Target, bacterioferritin from Methanosarcina: MKGNEKMIEHLNARLAEELTAINQYFVHAEMCEDWNYKRLGEVVEKRAITEMKHAEKLIERILFLEGRPIVSNLNEITIGSFVPEMHENDRRAEEGAIKGYNESIRLASEIGDNDTKSLLESILKEETEHIDWIEAQLDQISHIGIQNYLAQQIYE

Starting minibinder: QDNDEDADDVYRELAAAFAEFFPELRERMSGGGVDDDSIDRILARVREKITAFFQERIEERRKRR

Folding the sequences together gives this model.
């Protein structure tokens, strides 16, 4: 089905955000694993895998609309040097993603592309769950201190 | 040919693109104070996991044909 060109442009913008998040979150997950924070590393890796599934759904939607998926674009990757910085960098990435998905959902609604709107809403819900979890981690660090927080991250 | 073969080509292009992203990843990790041996180990594991994921998706799509 030939799709709206602006919608395809938006889907490719979301795809670039997803590819950026995949790289950033996998690096953070493996850094946590390397430090033996295995519980934290497992959760961040699962989030990276979720972003790969988002990229897959976006690619398939772009192809359905007879667009060309652009897989060579990245936005800024920000690698933290320690766990609180990783969480803050990832929180900002999720916040940017939520903003972008809301803009693309608005366009999908305006042009009457309800299948794209429904797909983007399902992804947005997962991004909201991601930022809620990250904010909870930052709150825990604030309440119990970084040493106590990290001690709970060693064992799965 | 059909959307399944187009998707397989996109996934192969994506796997190649991730390899091209690794110089930037290395730069960002080095700027964050990660030592070179740790960077090499981490990026090798990241490459392995990303590659395995998309190769598995290609194989799953081929089985459905």
């Amino acid at each position: 089905m030939k799709g709206n060109e602006k919608m395809i442009e938006h889907l490719n913008a979301r795809l670039a955000e997803e590819l950026t998040a995949i790289n950033q979150y996998f690096v953070h997950a493996e850094m946590c694993e390397d430090w033996n924070y295995k519980r934290l590393g497992e959760v961040v890796e699962k989030r990276a895998i979720t972003e790969m599934k988002h990229a897959e759904k976006l690619i398939e939607r772009i192809l359905f609309l007879e667009g060309r998926p652009i897989v060579s674009n990245l936005n800024e990757i920000t690698i933290g040097s320690f766990v609180p910085e990783m969480h803050e960098n990832d929180r900002r990435a999720e916040e940017g993603a939520i903003k972008g998905y809301n803009e693309s959902i608005r366009l999908a609604s305006e042009i009457g592309d309800n299948d794209t709107k429904s797909l983007l809403e399902s992804i947005l819900k997962e991004e909201t769950e991601h930022i809620d979890w990250i904010e909870a981690q930052l709150d825990q660090i604030s309440h119990i201190g970084i040493q106590n927080y990290l001690a709970q991250q060693i064992y799965e | 040919q059909d959307n399944d073969e187009d998707a397989d080509d996109v996934y192969r292009e994506l796997a190649a693109a991730f390899a091209e992203f690794f110089p930037e990843l290395r730069e960002r990790m080095s700027g964050g104070g990660v030592d070179d041996d740790s960077i090499d180990r981490i990026l090798a594991r990241v490459r392995e996991k990303i590659t395995a994921f998309f190769q598995e998706r290609i194989e799953e799509r081929r089985k459905r044909r």

All structures and outcomes here are computed predictions, and no affinity has been measured.

## Variant 1: positions 7 and 21

Mutating the binder with A7->E and F21->E leaves predicted affinity about level. Both sit in its first helix. E7 reaches target L63 but brings a negative charge near target E60, and the binder's R61 loses its salt bridge to that glutamate. E21 keeps the phenylalanine's contact with target L74 while letting go of target S72. The starting design remains the baseline.

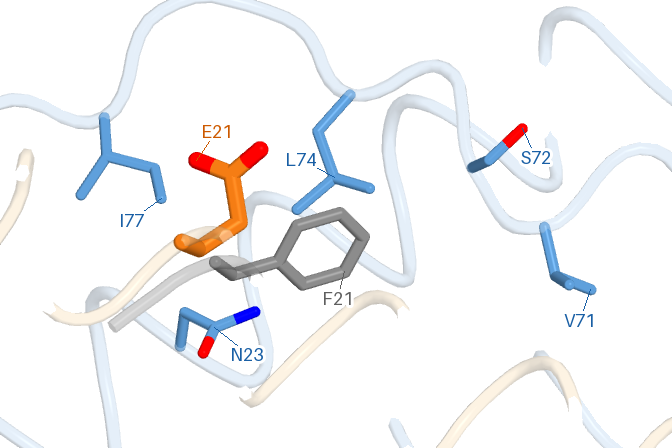
F21->E near target S72 and L74, with the old side chain in gray, the new one in orange and target residues in blue. Each close-up shows one of several predicted models, with close polar atoms joined by dashes; the text goes by what most predictions agree on, which may be fewer bonds.

## Variant 2: positions 6, 11, 34 and 61

The combination of D6->E, Y11->E, V34->I and R61->Y is disfavored by the calculation. E6 gains contact with target L63, and I34, in the binder's loop, reaches target W35 as well as M31. However, Y11 had hydrogen-bonded to target E56 and rested against target I59, whereas E11 holds nothing steadily. Y61 cannot replace arginine's salt bridge to target E60. Adding acid and removing a base beside this acidic patch may explain the decline.

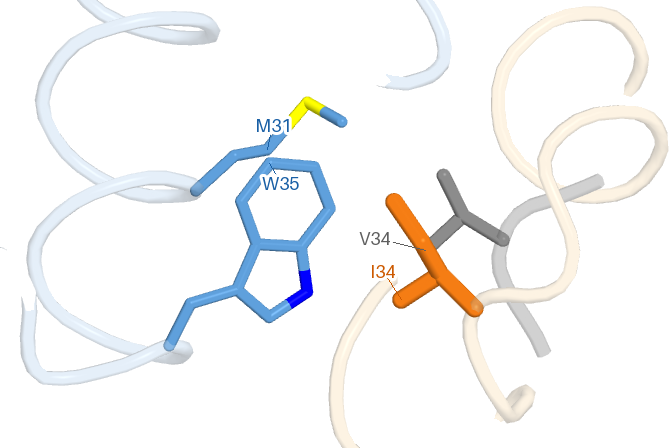
V34->I beside target M31 and W35.

## Variant 3: positions 21 and 38

With F21->I and S38->T, the binder is about as likely to bind as the baseline, by the model. I21 leaves target S72 and L74 for target N23, and T38, in the second helix, makes firmer contact with target D34. Position 21 has now lost its ring twice without a net penalty, suggesting that the ring is dispensable. Neither mutation is kept.

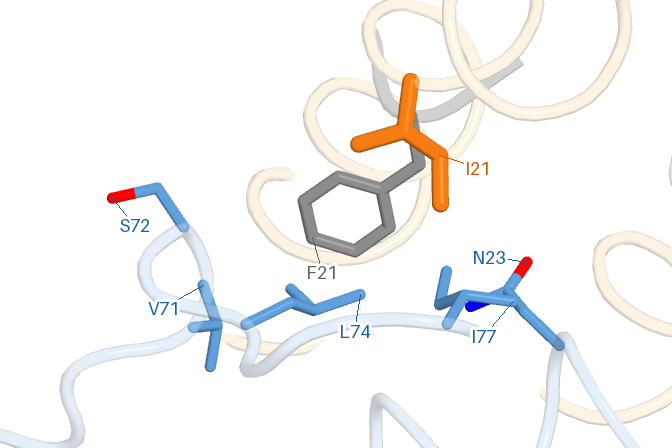
F21->I among target N23, S72 and L74.

## Variant 4: positions 7, 13, 46 and 53

The modelled interaction gets weaker with A7->D, E13->S, V46->I and F53->M. D7 has no lasting contact, and the short S13 gives up a salt bridge to target R68 and most of its contact with target V71. I46 meets the same target residues as valine did, F26, V27 and E30, while M53 stays on target M52 but trades target K53 for F26. The cost cannot be assigned to one mutation, and all are dropped.

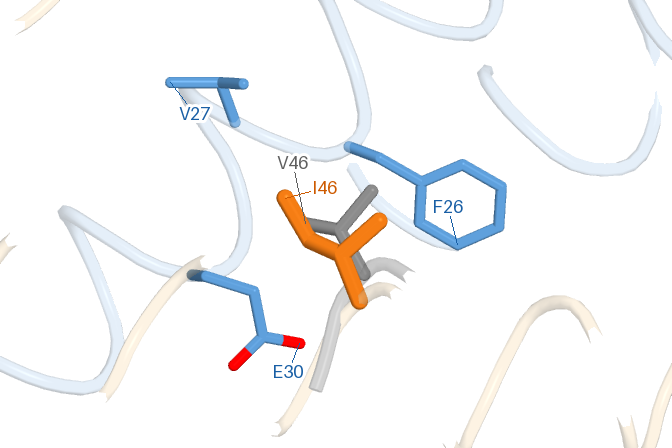
V46->I against target F26, V27 and E30.

## Variant 5: positions 3, 17, 24 and 54

Together, N3->M, A17->L, E24->F and F54->W are predicted to boost binding. The first three replace side chains that only grazed the target with hydrophobic ones along the first helix: M3 lies against target L63 and F64, L17 against target V71, and F24 against target I77. In the second helix, W54 extends beyond target M52 to A55 and E56.

Burying more nonpolar surface is the likely shared benefit, and it comes despite the loss of binder E13's salt bridge. Binder Y11 also switches its hydrogen bond from target E56 to E60. This variant becomes the baseline.

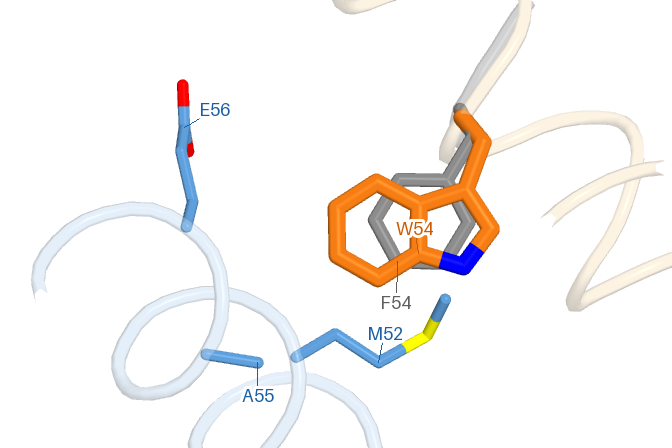
F54->W beside target M52, A55 and E56.

## Variant 6: positions 53 and 57

F53->Y with R57->E makes little difference to predicted binding. The new hydroxyl lets Y53 hydrogen-bond to target E56 while its ring stays on target M52. One turn along the helix, E57 replaces a salt bridge to target E56 with a like charge near both E56 and E60. A gain and a loss may be cancelling, and the baseline stands.

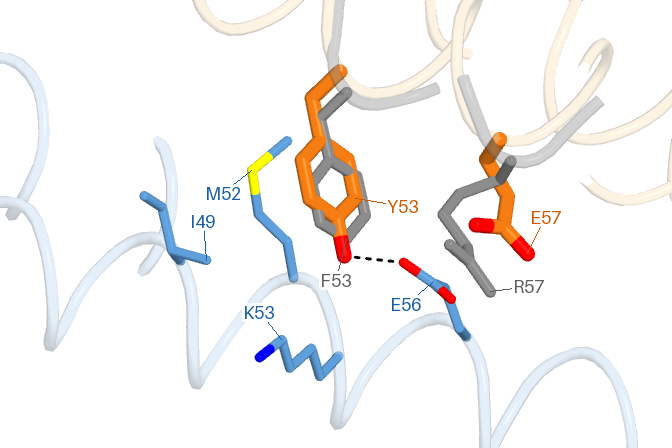
F53->Y and R57->E near target M52, K53 and E56.

## Variant 7: positions 13 and 49

The calculation has no real preference between the baseline and a variant carrying E13->Y and K49->M. Y13 touches target V71 just as glutamate did. M49 forfeits lysine's salt bridges to target E30 and E45 but lies against target F26 and E30. Nonpolar contact may be an adequate substitute for charge here, though neither mutation is adopted.

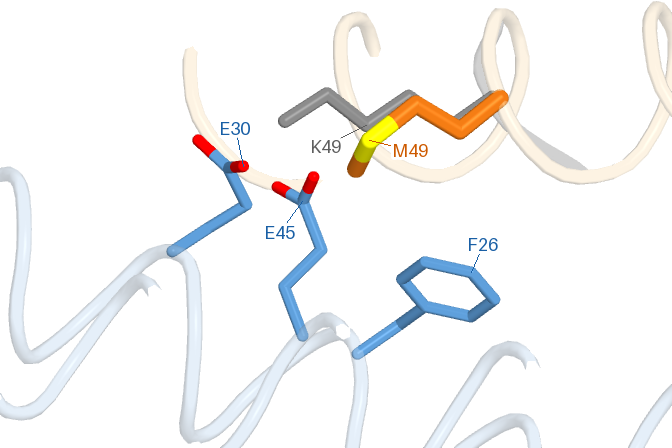
K49->M beside target F26, E30 and E45.

## Variant 8: positions 7 and 20

Predicted affinity holds roughly steady after A7->I and E20->A. Where alanine only brushed target L63, the larger isoleucine settles against it and target E60 without adding a charge. Binder position 20 has no lasting target contact in either form. The added contact brings no clear benefit in this pairing, so the baseline is retained.

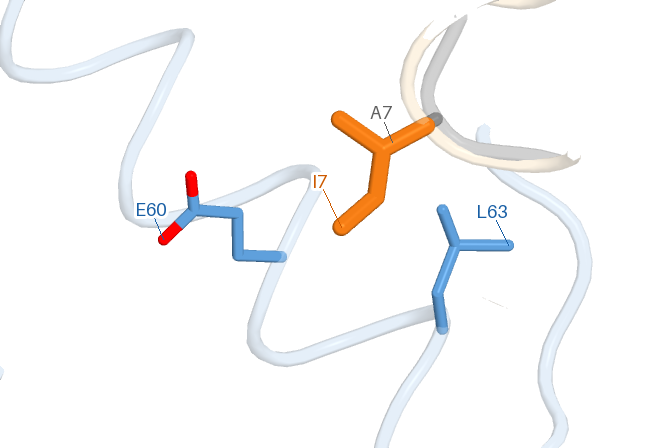
A7->I next to target E60 and L63.

## Variant 9: positions 17 and 41

L17->E and R41->L leave the modelled interaction much as it was. E17 shifts from target V71 to the more polar S72, and L41 loses arginine's salt bridge to target D34 with nothing in its place. Neither original contact appears essential, and the baseline does not change.

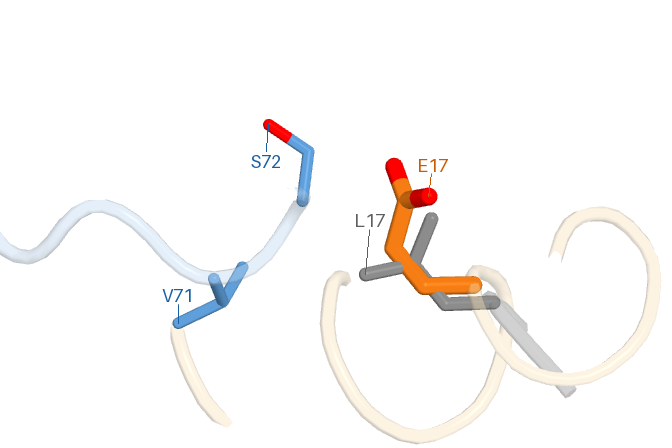
L17->E near target V71 and S72.

## Variant 10: positions 10, 11, 14 and 17

Predicted affinity falls when V10->A, Y11->V, L14->F and L17->S are combined. A10 keeps target I59 but no longer reaches target P69. V11 loses tyrosine's hydrogen bond to target E60 and only skims target I59, while S17 has little contact left with target V71. F14 adds target I22 to its existing partners, L19 and V71. One larger side chain apparently cannot make up for three smaller ones on this helix face, and the set is discarded.

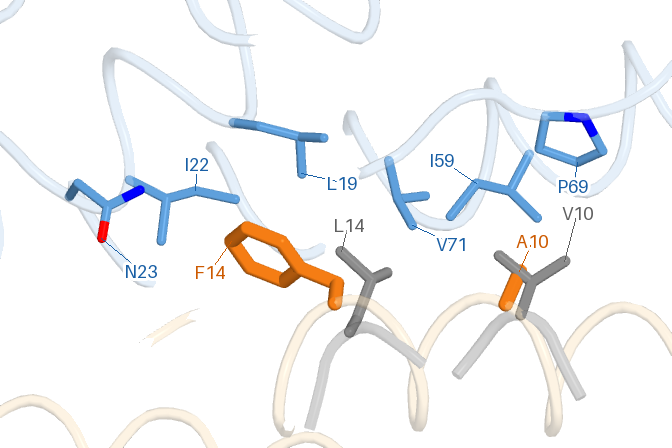
L14->F and V10->A among target L19, I22, I59, P69 and V71.

## Variant 11: positions 24, 33, 49 and 64

A variant with F24->Y, G33->L, K49->R and R64->P is far less likely to bind, by the model. Y24 loses target I77, and R49 retains none of lysine's contacts with target F26, E30 and E45, despite having the same charge. In the binder's loop, G33 had made a backbone hydrogen bond to target W35, which L33 lacks. Position 64 has no steady contact before or after.

Such broad losses suggest a shifted pose. Replacing a flexible loop glycine or putting proline in a helix could alter the backbone, but neither is tested alone. The baseline stays.

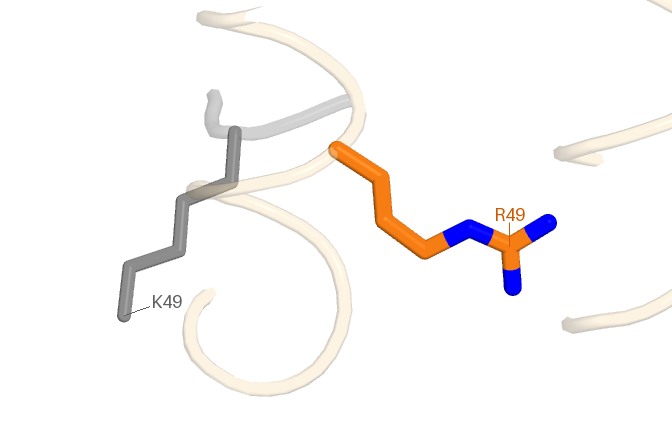
K49->R, with the old binder laid onto the new pose and no target residue close enough to draw.

## Variant 12: positions 29 and 43

M29->I and L43->Q are predicted to diminish binding sharply. The long, flexible methionine spanned target V27, M31 and I79, whereas the branched isoleucine reaches only I79. Nearby, binder L25 loses target N23 and I77. L43 had only a marginal contact with target V27, so any harm from glutamine may come from loosening the binder's own hydrophobic core. The two effects cannot be separated, and neither mutation is carried forward.

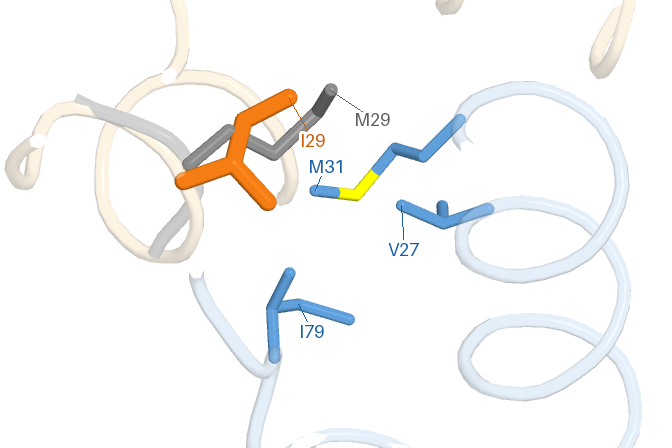
M29->I beside target V27, M31 and I79.

## Variant 13: positions 24, 28, 34 and 45

The set F24->Y, R28->K, V34->Y and R45->I is neither favored nor disfavored by the calculation. Y24 stays on target I77 and hydrogen-bonds to its backbone, so tyrosine here is unlikely to explain variant 11 by itself. K28 leaves target I79 for I77 and a salt bridge to target E76, and Y34 hydrogen-bonds to target D34 and W35. I45 still touches target E30 but gives up arginine's salt bridges to E30 and D34. These trades leave the baseline in place.

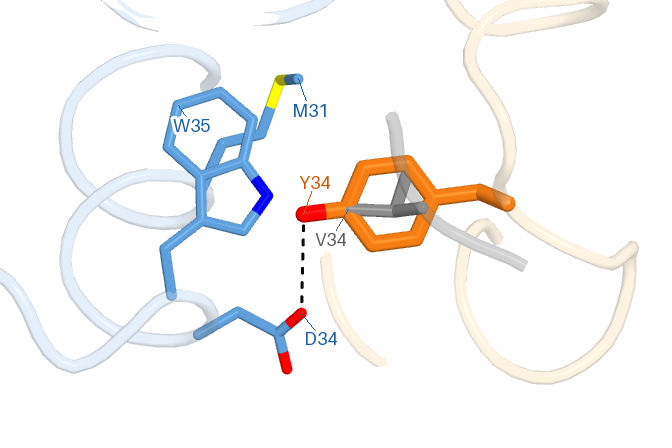
V34->Y beside target M31, D34 and W35.

## Variant 14: positions 3 and 13

Little happens to predicted affinity with M3->A and E13->Y. A3 loses target F64 and is left at the fringe of target L63, while Y13 again matches glutamate's contact with target V71. This hints that M3 was a minor part of the gain in variant 5, although it stays in the unchanged baseline.

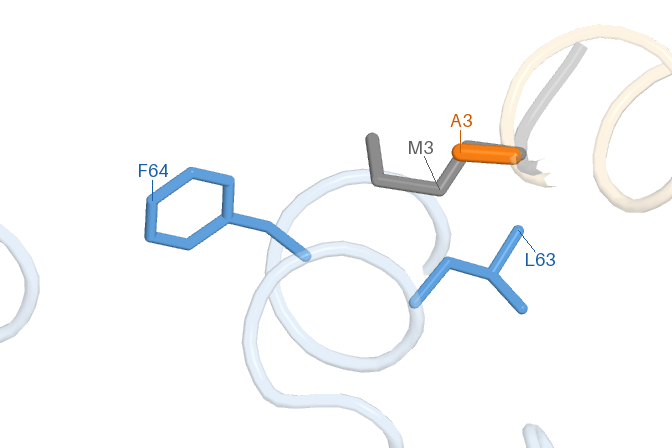
M3->A near target L63 and F64.

## Variant 15: positions 25 and 53

Introducing L25->H and F53->K weakens the modelled interaction. H25 keeps leucine's contacts with target N23 and I77 and adds a hydrogen bond to N23. The binder's new lysine lies against target I49 and M52, but forms no salt bridge and loses contact with target K53. Both mutations put polar groups against partly nonpolar surface, where the cost of shedding water may outweigh the new bond. Both are set aside.

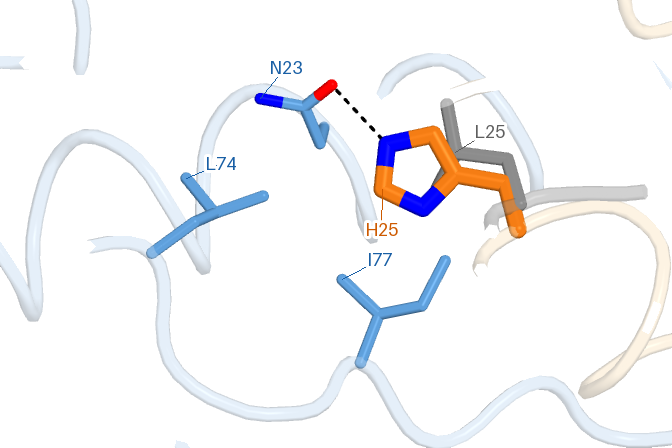
L25->H among target N23, L74 and I77.

## Variant 16: positions 7 and 53

Predicted affinity rises with A7->I and F53->Y. I7 fills out the contact with target E60 and L63, and Y53 hydrogen-bonds to target E56 while staying against target M52. Binder Y11 moves its hydrogen bond back to target E56, and binder R57 keeps its salt bridge there.

Each mutation appeared earlier in a neutral pair. Their benefits may be small and additive, or their earlier partners, E20->A and R57->E, may have masked them. Both are kept.

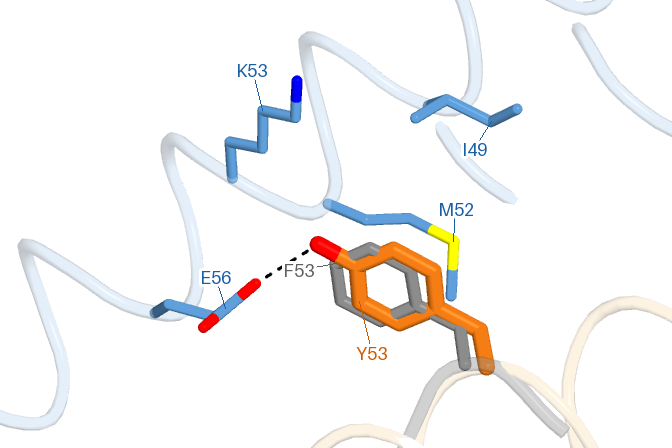
F53->Y beside target M52, K53 and E56.

## What the predictions favor

Variant 16 is the best design overall, with a confidently modelled interface and far stronger predicted binding than the start. It carries N3->M, A7->I, A17->L, E24->F, F53->Y and F54->W.

Final sequence: QDMDEDIDDVYRELAALFAEFFPFLRERMSGGGVDDDSIDRILARVREKITAYWQERIEERRKRR

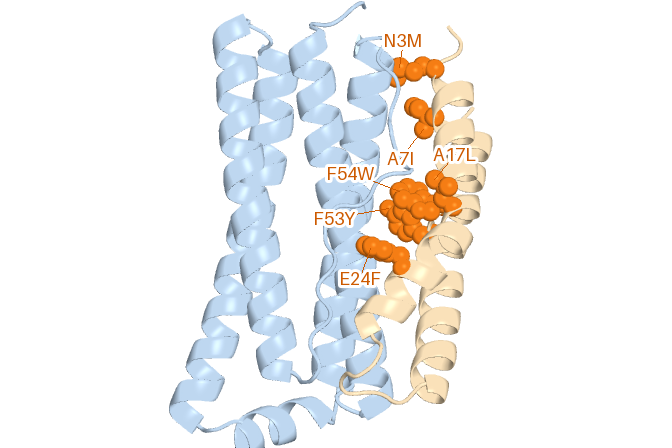
The final complex, with the target in pale blue, the binder in pale orange and side chains that differ from the start as orange spheres.

The predictions favor a long hydrophobic face on the binder's first helix. I7, V10 and L14 cover target L63, I59, L19 and V71, while F24, L25 and M29 cover target I77, I79, V27 and M31. On the second helix, nonpolar I42, V46 and I50 meet target M31, V27, F26 and I22, and large aromatics at 53 and 54 suit target M52.

The target's acidic patch at E56 and E60 appears to want hydrogen-bond donors and positive charge, supplied by binder Y11, Y53, R57 and R61. Both variants that replaced Y11 are disfavored, though each had other mutations. Binder positions 3, 17, 21, 41 and 45 seem more forgiving, and position 49 accepts methionine as well as lysine.

Most of the evidence comes from grouped mutations, but the calculations argue against shrinking the middle of the first helix's contact face, making positions 25 and 53 markedly more polar, or adding acid opposite target E56 and E60. The largest predicted losses call for most caution with binder M29 and L43, and with changes that may disturb the backbone, such as replacing G33 or introducing a helical proline.